Shaping a nanobody against a PF13031 family protein

The site on this target, a PF13031 family protein from Bacteriovoracales, poses a mixed chemical problem. Aromatic side chains lie among charged groups, polar loops and stretches of accessible backbone, so a binder has to cover the rings while leaving the polar atoms with partners. The binder here is a 119-residue nanobody.

Target sequence: MTFRQITNVQKDINDNIIGVCNSGNYWSPRRATEVISDIKSGNYDYFVNVNGKKVDVLVKSNGGSEYLTTAPDNYSSNNLDNLPPC

Starting nanobody: EVQLVESGGGLVQPGGSLRLSCAASGRTSSLAEMGWFRQAPGQEREFVALILLRKGSTDYSDSAKGRFTISRDNAKNTVYLQMNSLKPEDTGVYFCAAQREGEDKPDYWGQGTQVTVSS

Predicted structure:
Amino acid sequence: MTFRQITNVQKDINDNIIGVCNSGNYWSPRRATEVISDIKSGNYDYFVNVNGKKVDVLVKSNGGSEYLTTAPDNYSSNNLDNLPPC
Amino acid sequence: EVQLVESGGGLVQPGGSLRLSCAASGRTSSLAEMGWFRQAPGQEREFVALILLRKGSTDYSDSAKGRFTISRDNAKNTVYLQMNSLKPEDTGVYFCAAQREGEDKPDYWGQGTQVTVSS
Repeated sequence: MTFRQITNVQKDINDNIIGVCNSGNYWSPRRATEVISDIKSGNYDYFVNVNGKKVDVLVKSNGGSEYLTTAPDNYSSNNLDNLPPC
Repeated sequence: EVQLVESGGGLVQPGGSLRLSCAASGRTSSLAEMGWFRQAPGQEREFVALILLRKGSTDYSDSAKGRFTISRDNAKNTVYLQMNSLKPEDTGVYFCAAQREGEDKPDYWGQGTQVTVSS
């Protein structure tokens, strides 16, 4: 399984995550829709680093809309929203 | 260890086609993906195309979509990049790269093959 660390996010004017990045990696930047497709197909796993711990990025669905979020850990914060901008 | 050897580069007119080959040898069973990168003089190396060796899934840079096709042979030791509708901005050294299972970046690189698109 191939893993990709997300270190930064891109947000639109409404603060929706529309892209992710990790400067210096060949795949970066990548559109959020492509990341969703990568996860759903099983081609790549994505994670963020929170205080030295890998936290998986998941695809969730709300009313037919899909979005990226981190799995809840001991702290339930959305780790993606707290990443710096690309 | 893995060795990658590119071939198929050359001089071609705009609108032309080239087919690059990358032959992998050595401990190739540990590879998860192979791909192509390119570098023009004074520029950083940029991603062109990749193929996941287990599933055969492919991905392309925006500049390559619709013009380039990555594929591999039955033996799975050689990958190809078919480049159509070539433009002067496609000029550069094309590198084959491979990434082992469990790695997050390519860890094997070929020497590169020169592609020049000029009238």

All structures and binding outcomes are computed, with each effect inferred from a modelled complex rather than measured. Residues are numbered sequentially along each chain, without an antibody numbering scheme.

In the starting model, the nanobody surrounds target Y26 with framework residues F37 and F47, CDR2 residue L50 and CDR3 residue P106, while E33 in CDR1 hydrogen-bonds to target Y26 and Y44. From CDR2, L52 rests on target N43 and Y44, K55 bonds to the backbone of target S41, and D59 pairs with target R30. From CDR3, E101 bonds to the backbone of target M1, and K105 lies against target N25. Every mutation is made in the nanobody and compared with the template, meaning the best design so far.

1. The P106Y variant is predicted to be no different from the template in binding. Tyrosine lies against target Y26, as the CDR3 proline does. Elsewhere, binder E33 settles against target Y44, binder E103 forms a backbone hydrogen bond with target F3, and binder D104 leans on the F3 ring. These additions bring no net gain, for reasons the contacts do not reveal, and the starting design remains the template.

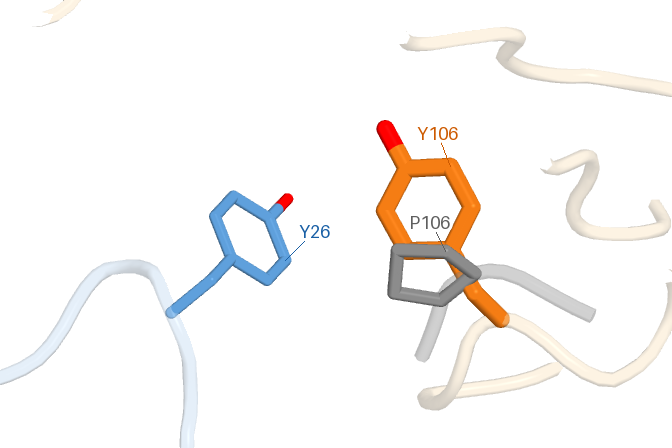
P106Y beside target Y26, with the old side chain in gray, the new one in orange and target residues in blue. Dashes in these pictures mark polar contacts in a single prediction; a bond that most other predictions lack is treated as absent in the text.

2. L52F appears detrimental to predicted binding. The CDR2 leucine fits against target N43 and Y44, whereas the phenylalanine variant has no reliable modelled pose. A rigid, larger ring may be hard to accommodate there, although without a pose that is conjecture. Leucine stays.

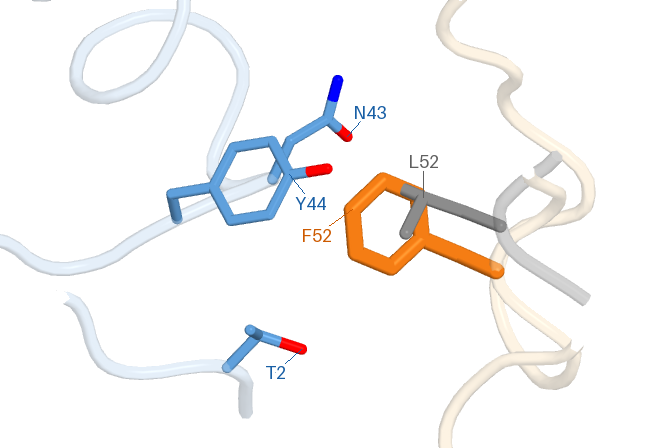
L52F with target T2, N43 and Y44.

3. Variant Q99I is modelled as affinity-lowering. The CDR3 glutamine only grazes target T2 and Y26, yet with isoleucine the complex cannot be placed with confidence. Such light contacts do not explain the loss; a β-branched residue might disturb the base of the loop. The mutation is dropped.

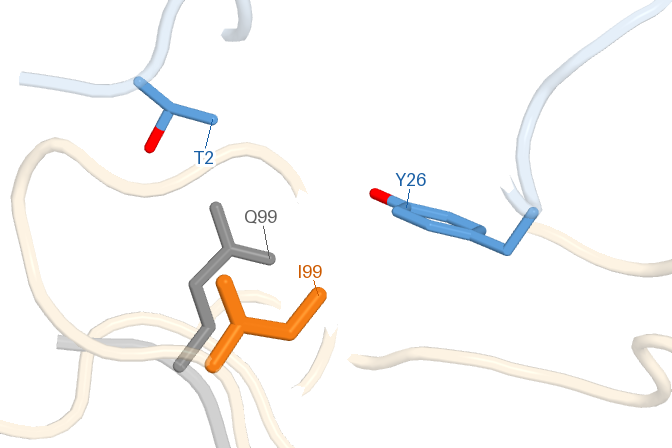
Q99I with target T2 and Y26.

4. S57Y is expected to raise affinity for the target. Serine at this CDR2 position hardly reaches target N43, while tyrosine lies against it, plausibly because a broad ring can span the gap and cover the flat amide. The contacts of binder E103 and D104 with target F3 also appear, though they brought no net benefit with P106Y. This variant becomes the template.

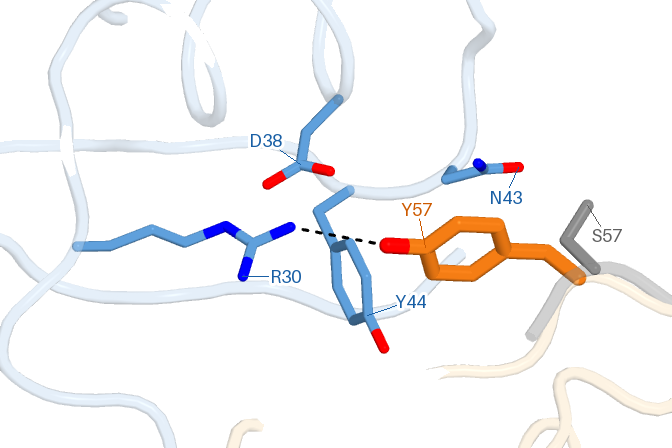
S57Y with target R30, D38, N43 and Y44.

5. The Y57A variant binds the target worse in the prediction. Alanine, like the original serine, only brushes target N43, and binder E103 and D104 lose their hold on target F3. This supports the idea that a small side chain leaves useful surface uncovered, so tyrosine is kept.

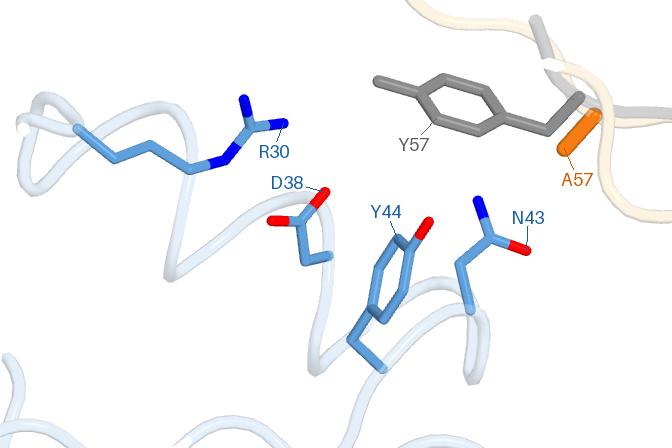
Y57A with target R30, D38, N43 and Y44.

6. The Y57Q variant is predicted to be a far weaker binder than the template. Where tyrosine rests on target N43, glutamine gives no dependable pose to inspect. Length and hydrogen-bonding capacity seem insufficient without the ring, and Y57 stays.

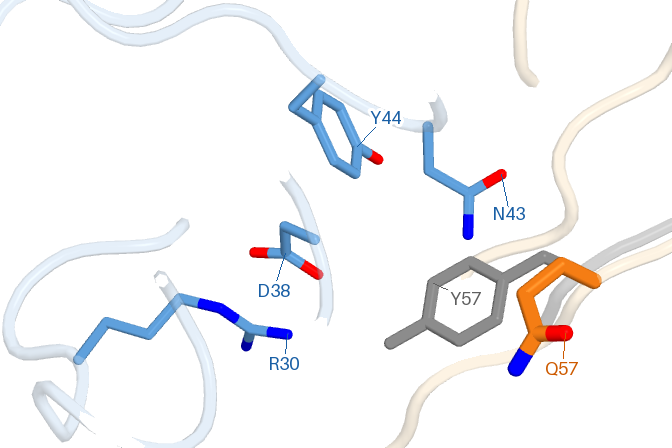
Y57Q with target R30, D38, N43 and Y44.

7. E101P appears to weaken computed binding. The CDR3 glutamate hydrogen-bonds to the backbone of target M1, which proline merely skims, and the contacts of binder E103 and D104 with target F3 disappear too. Proline has no backbone NH and restricts the chain, so it may keep the loop from lying along the target's N-terminus. The template is unchanged.

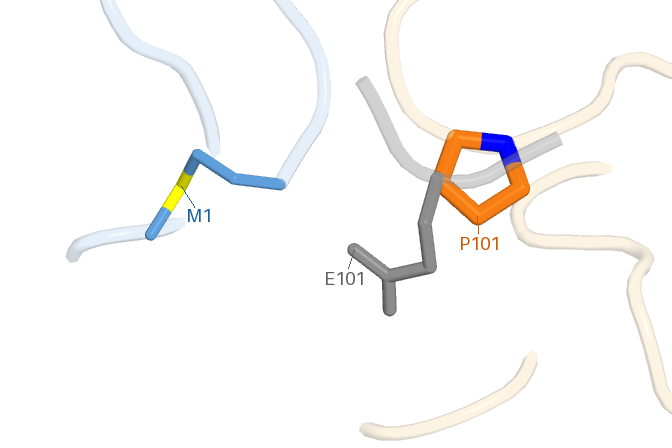
E101P with target M1.

8. Variant D59E is modelled as affinity-enhancing. Aspartate at this CDR2 position forms a salt bridge with target R30; glutamate keeps it and also reaches target R4. The extra methylene brings the carboxylate near the like charge of target D38, but pairing with the arginines apparently outweighs that repulsion. E59 joins Y57 in the template.

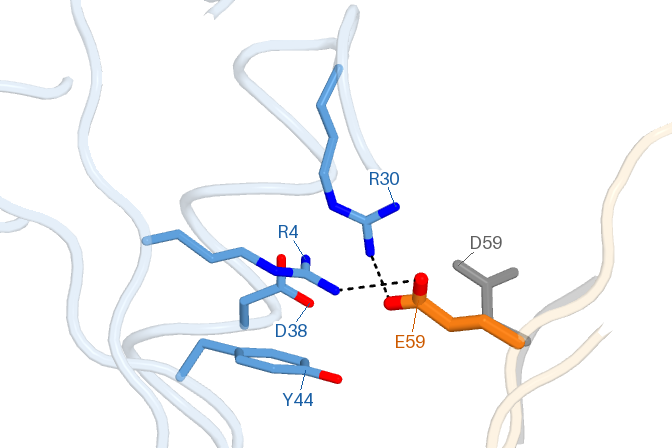
D59E with target R4, R30, D38 and Y44.

9. L50V is expected to raise affinity. Both leucine and valine at this CDR2 position sit against target Y26, so the contacts alone do not account for the gain. The shorter side chain may let the ring seat more comfortably while keeping its surroundings nonpolar. V50 is carried forward.

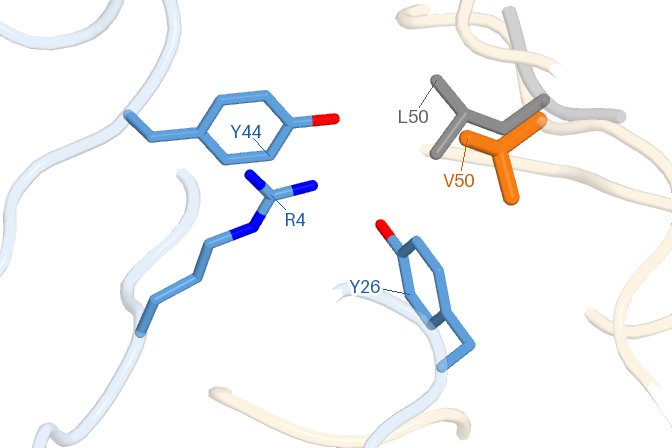
L50V with target R4, Y26 and Y44.

10. The E59D variant, a reversion on this newer template, is predicted to bind worse. Aspartate retains target R30 and moves clear of D38, but no longer reaches R4. Binder E33 loses its hydrogen bond to target Y44, and the backbone bonds from binder G102 and E103 to target M1 and F3 go as well. Binder K105 regains target N25, while binder K65 comes near the like charge of target R31. Reach again seems to matter, and glutamate is retained.

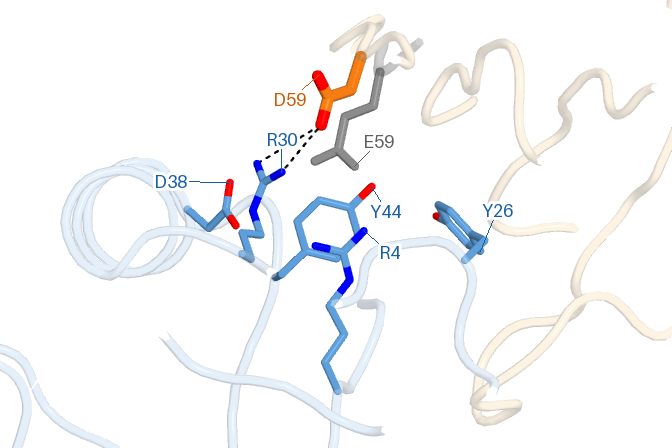
E59D with target R4, Y26, R30, D38 and Y44.

11. The K55H variant is a weaker binder than the template in the model. The CDR2 lysine hydrogen-bonds to the backbone of target S41, at the end of a helix, whereas histidine makes only glancing contact with target G42 and N43. A long, flexible amine is probably better able to find a backbone carbonyl than a short imidazole. Lysine stays.

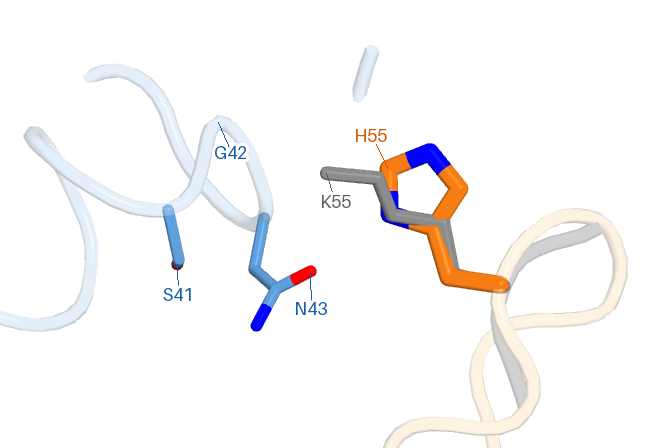
K55H with target S41, G42 and N43.

12. Y57F appears highly detrimental to predicted binding. In the current template, tyrosine covers target N43 and Y44 and hydrogen-bonds to target R30. Phenylalanine preserves the packing but cannot make that bond, and target Y44 trades its hydrogen bond with binder E33 for one with binder E59. The hydroxyl may therefore help organize the surrounding polar groups. Taken with serine, alanine and glutamine, this suggests that the position needs both ring and hydroxyl, and Y57 remains.

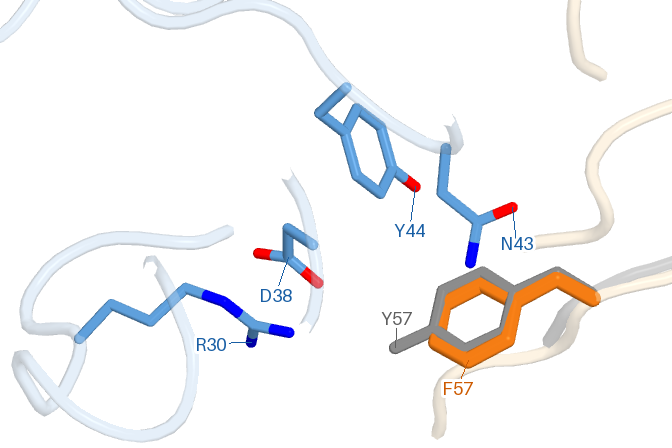
Y57F with target R30, D38, N43 and Y44.

13. Variant L52A is modelled as sharply affinity-lowering. Leucine's contact with target N43 and Y44 is lost, and alanine finds no lasting partner. Binder E33 now touches target T2, which does not compensate. Since phenylalanine also fares worse, the space seems to suit a medium-sized aliphatic side chain, and leucine is kept.

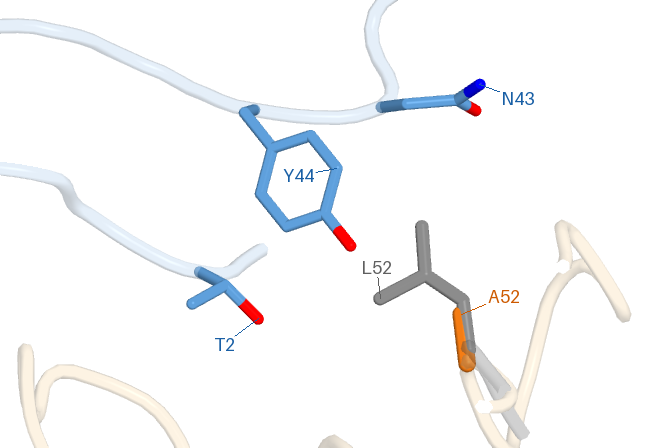
L52A with target T2, N43 and Y44.

14. D104Y is expected to lower affinity for the target. The CDR3 aspartate lies against target F3, and tyrosine extends that contact to target F47. The added aromatic packing looks attractive, so the contacts leave the result unexplained; perhaps aspartate better supports the loop's shape. The mutation is not adopted.

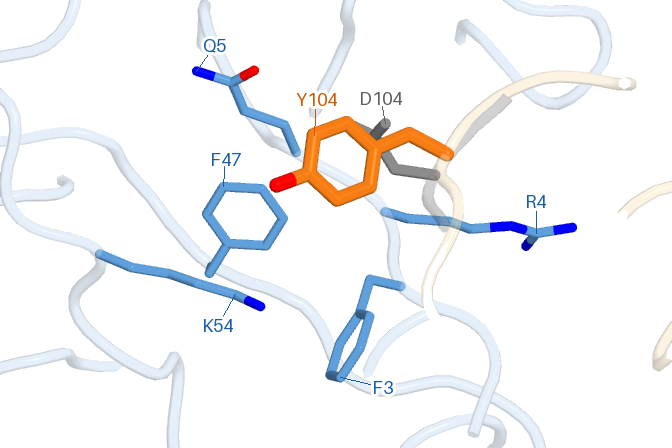
D104Y with target F3, R4, Q5, F47 and K54.

15. The A32H variant binds far worse in the prediction. The CDR1 alanine scarcely meets target T2, while histidine hydrogen-bonds to it and presses against both T2 and target Y44. Meanwhile, binder G102, E103 and D104 lose their contacts with target M1 and F3. The added bulk probably wins local contacts at the cost of separating CDR3 from the target's N-terminal segment. Alanine stays.

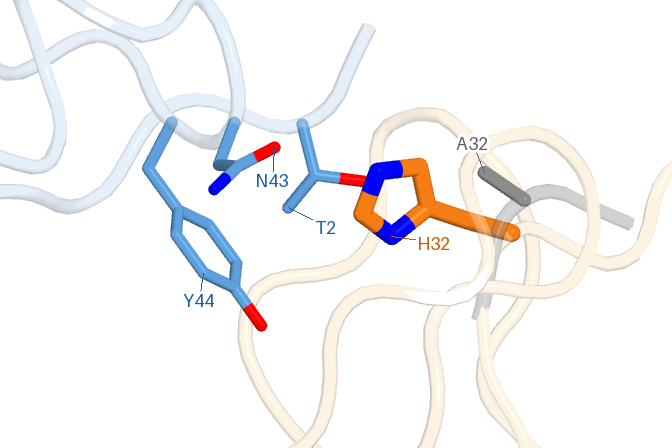
A32H with target T2, N43 and Y44.

16. The P106L variant is predicted to be a stronger binder than the template. By this stage proline has no consistent contact with the target, and leucine restores packing against target Y26. Tyrosine gave no gain here on the starting design, so a compact aliphatic shape may fit better, although the backgrounds differ. The hydrogen bonds from binder Y57 to target R30 and from binder E101 to target M1 are lost, suggesting that neither is indispensable. L106 enters the template.

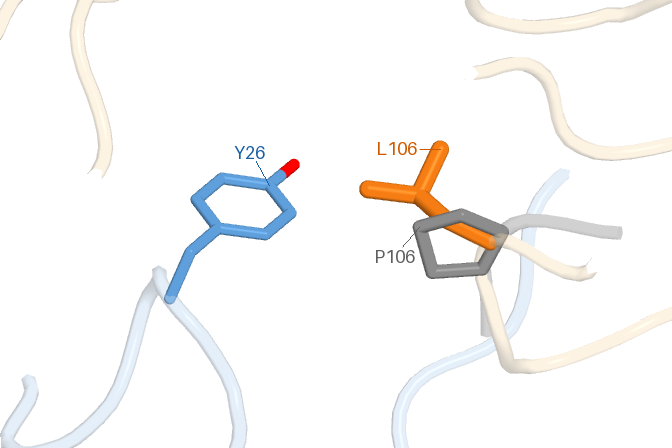
P106L with target Y26.

17. E33K appears severely detrimental to computed binding. The CDR1 glutamate hydrogen-bonds to target Y26 and Y44, and with lysine no trustworthy pose emerges. A carboxylate is a good acceptor for tyrosine hydroxyls; lysine cannot fill that role and would presumably bring positive charge toward target R4. Glutamate is retained.

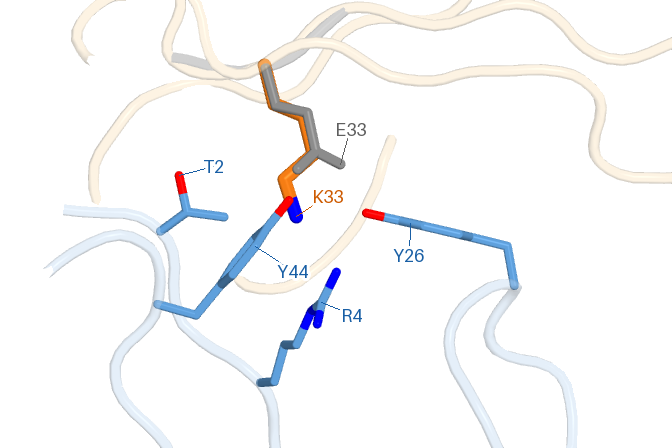
E33K laid onto the template's pose, with target T2, R4, Y26 and Y44.

18. Variant L106R is modelled as strongly affinity-lowering. Arginine still lies against target Y26, and binder E101 even recovers its bond to the backbone of target M1 and rests against that residue. The contacts offer no clear cause, but placing a charge in the largely nonpolar surroundings of Y26 may be costly. Leucine stays.

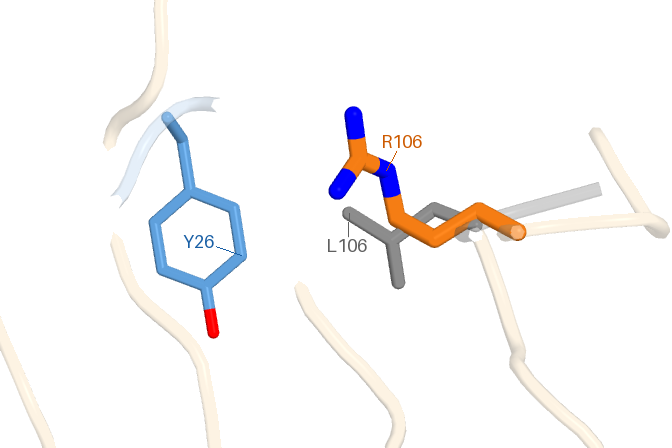
L106R with target Y26.

The best design overall is the template from variant 16, carrying L50V, S57Y, D59E and P106L. It is predicted to bind far better than the starting nanobody, and its interface is modelled with confidence.

Final nanobody: EVQLVESGGGLVQPGGSLRLSCAASGRTSSLAEMGWFRQAPGQEREFVAVILLRKGYTEYSDSAKGRFTISRDNAKNTVYLQMNSLKPEDTGVYFCAAQREGEDKLDYWGQGTQVTVSS

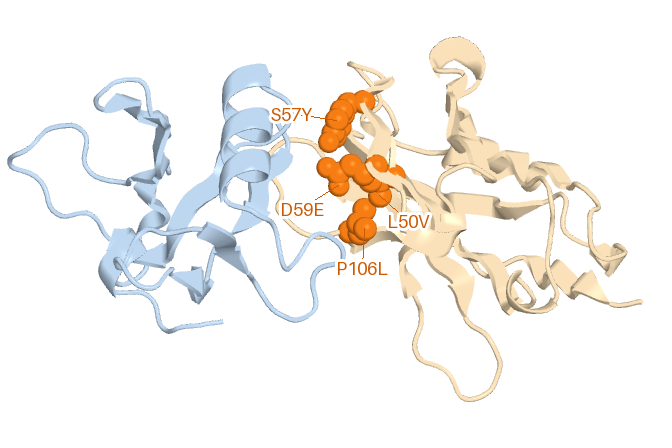
The whole final complex, with the target in pale blue, the nanobody in pale orange and the side chains that differ from the start as orange spheres.

The predictions favor a binder that encloses target Y26 in a nonpolar cradle, here binder F37, F47, V50 and L106, with a carboxylate at position 33 accepting hydrogen bonds from target Y26 and Y44. Over target N43 and Y44, they favor leucine at 52 and tyrosine, complete with its hydroxyl, at 57. Position 59 does best with glutamate, long enough to reach target R4 as well as R30, and position 55 with lysine directed at the backbone of target S41 and G42. In CDR3, the favored arrangement has G102 and E103 bonding backbone to backbone with target M1 and F3, and D104 resting on target F3 and F47.

The predictions argue against positive charge at binder positions 33 and 106, histidine at 32 or 55, isoleucine at 99, proline at 101, tyrosine at 104, and either alanine or phenylalanine at 52 and 57. Extra contacts alone are a poor guide: this surface is predicted to favor side chains that fill the available space while preserving the polar pairings around them.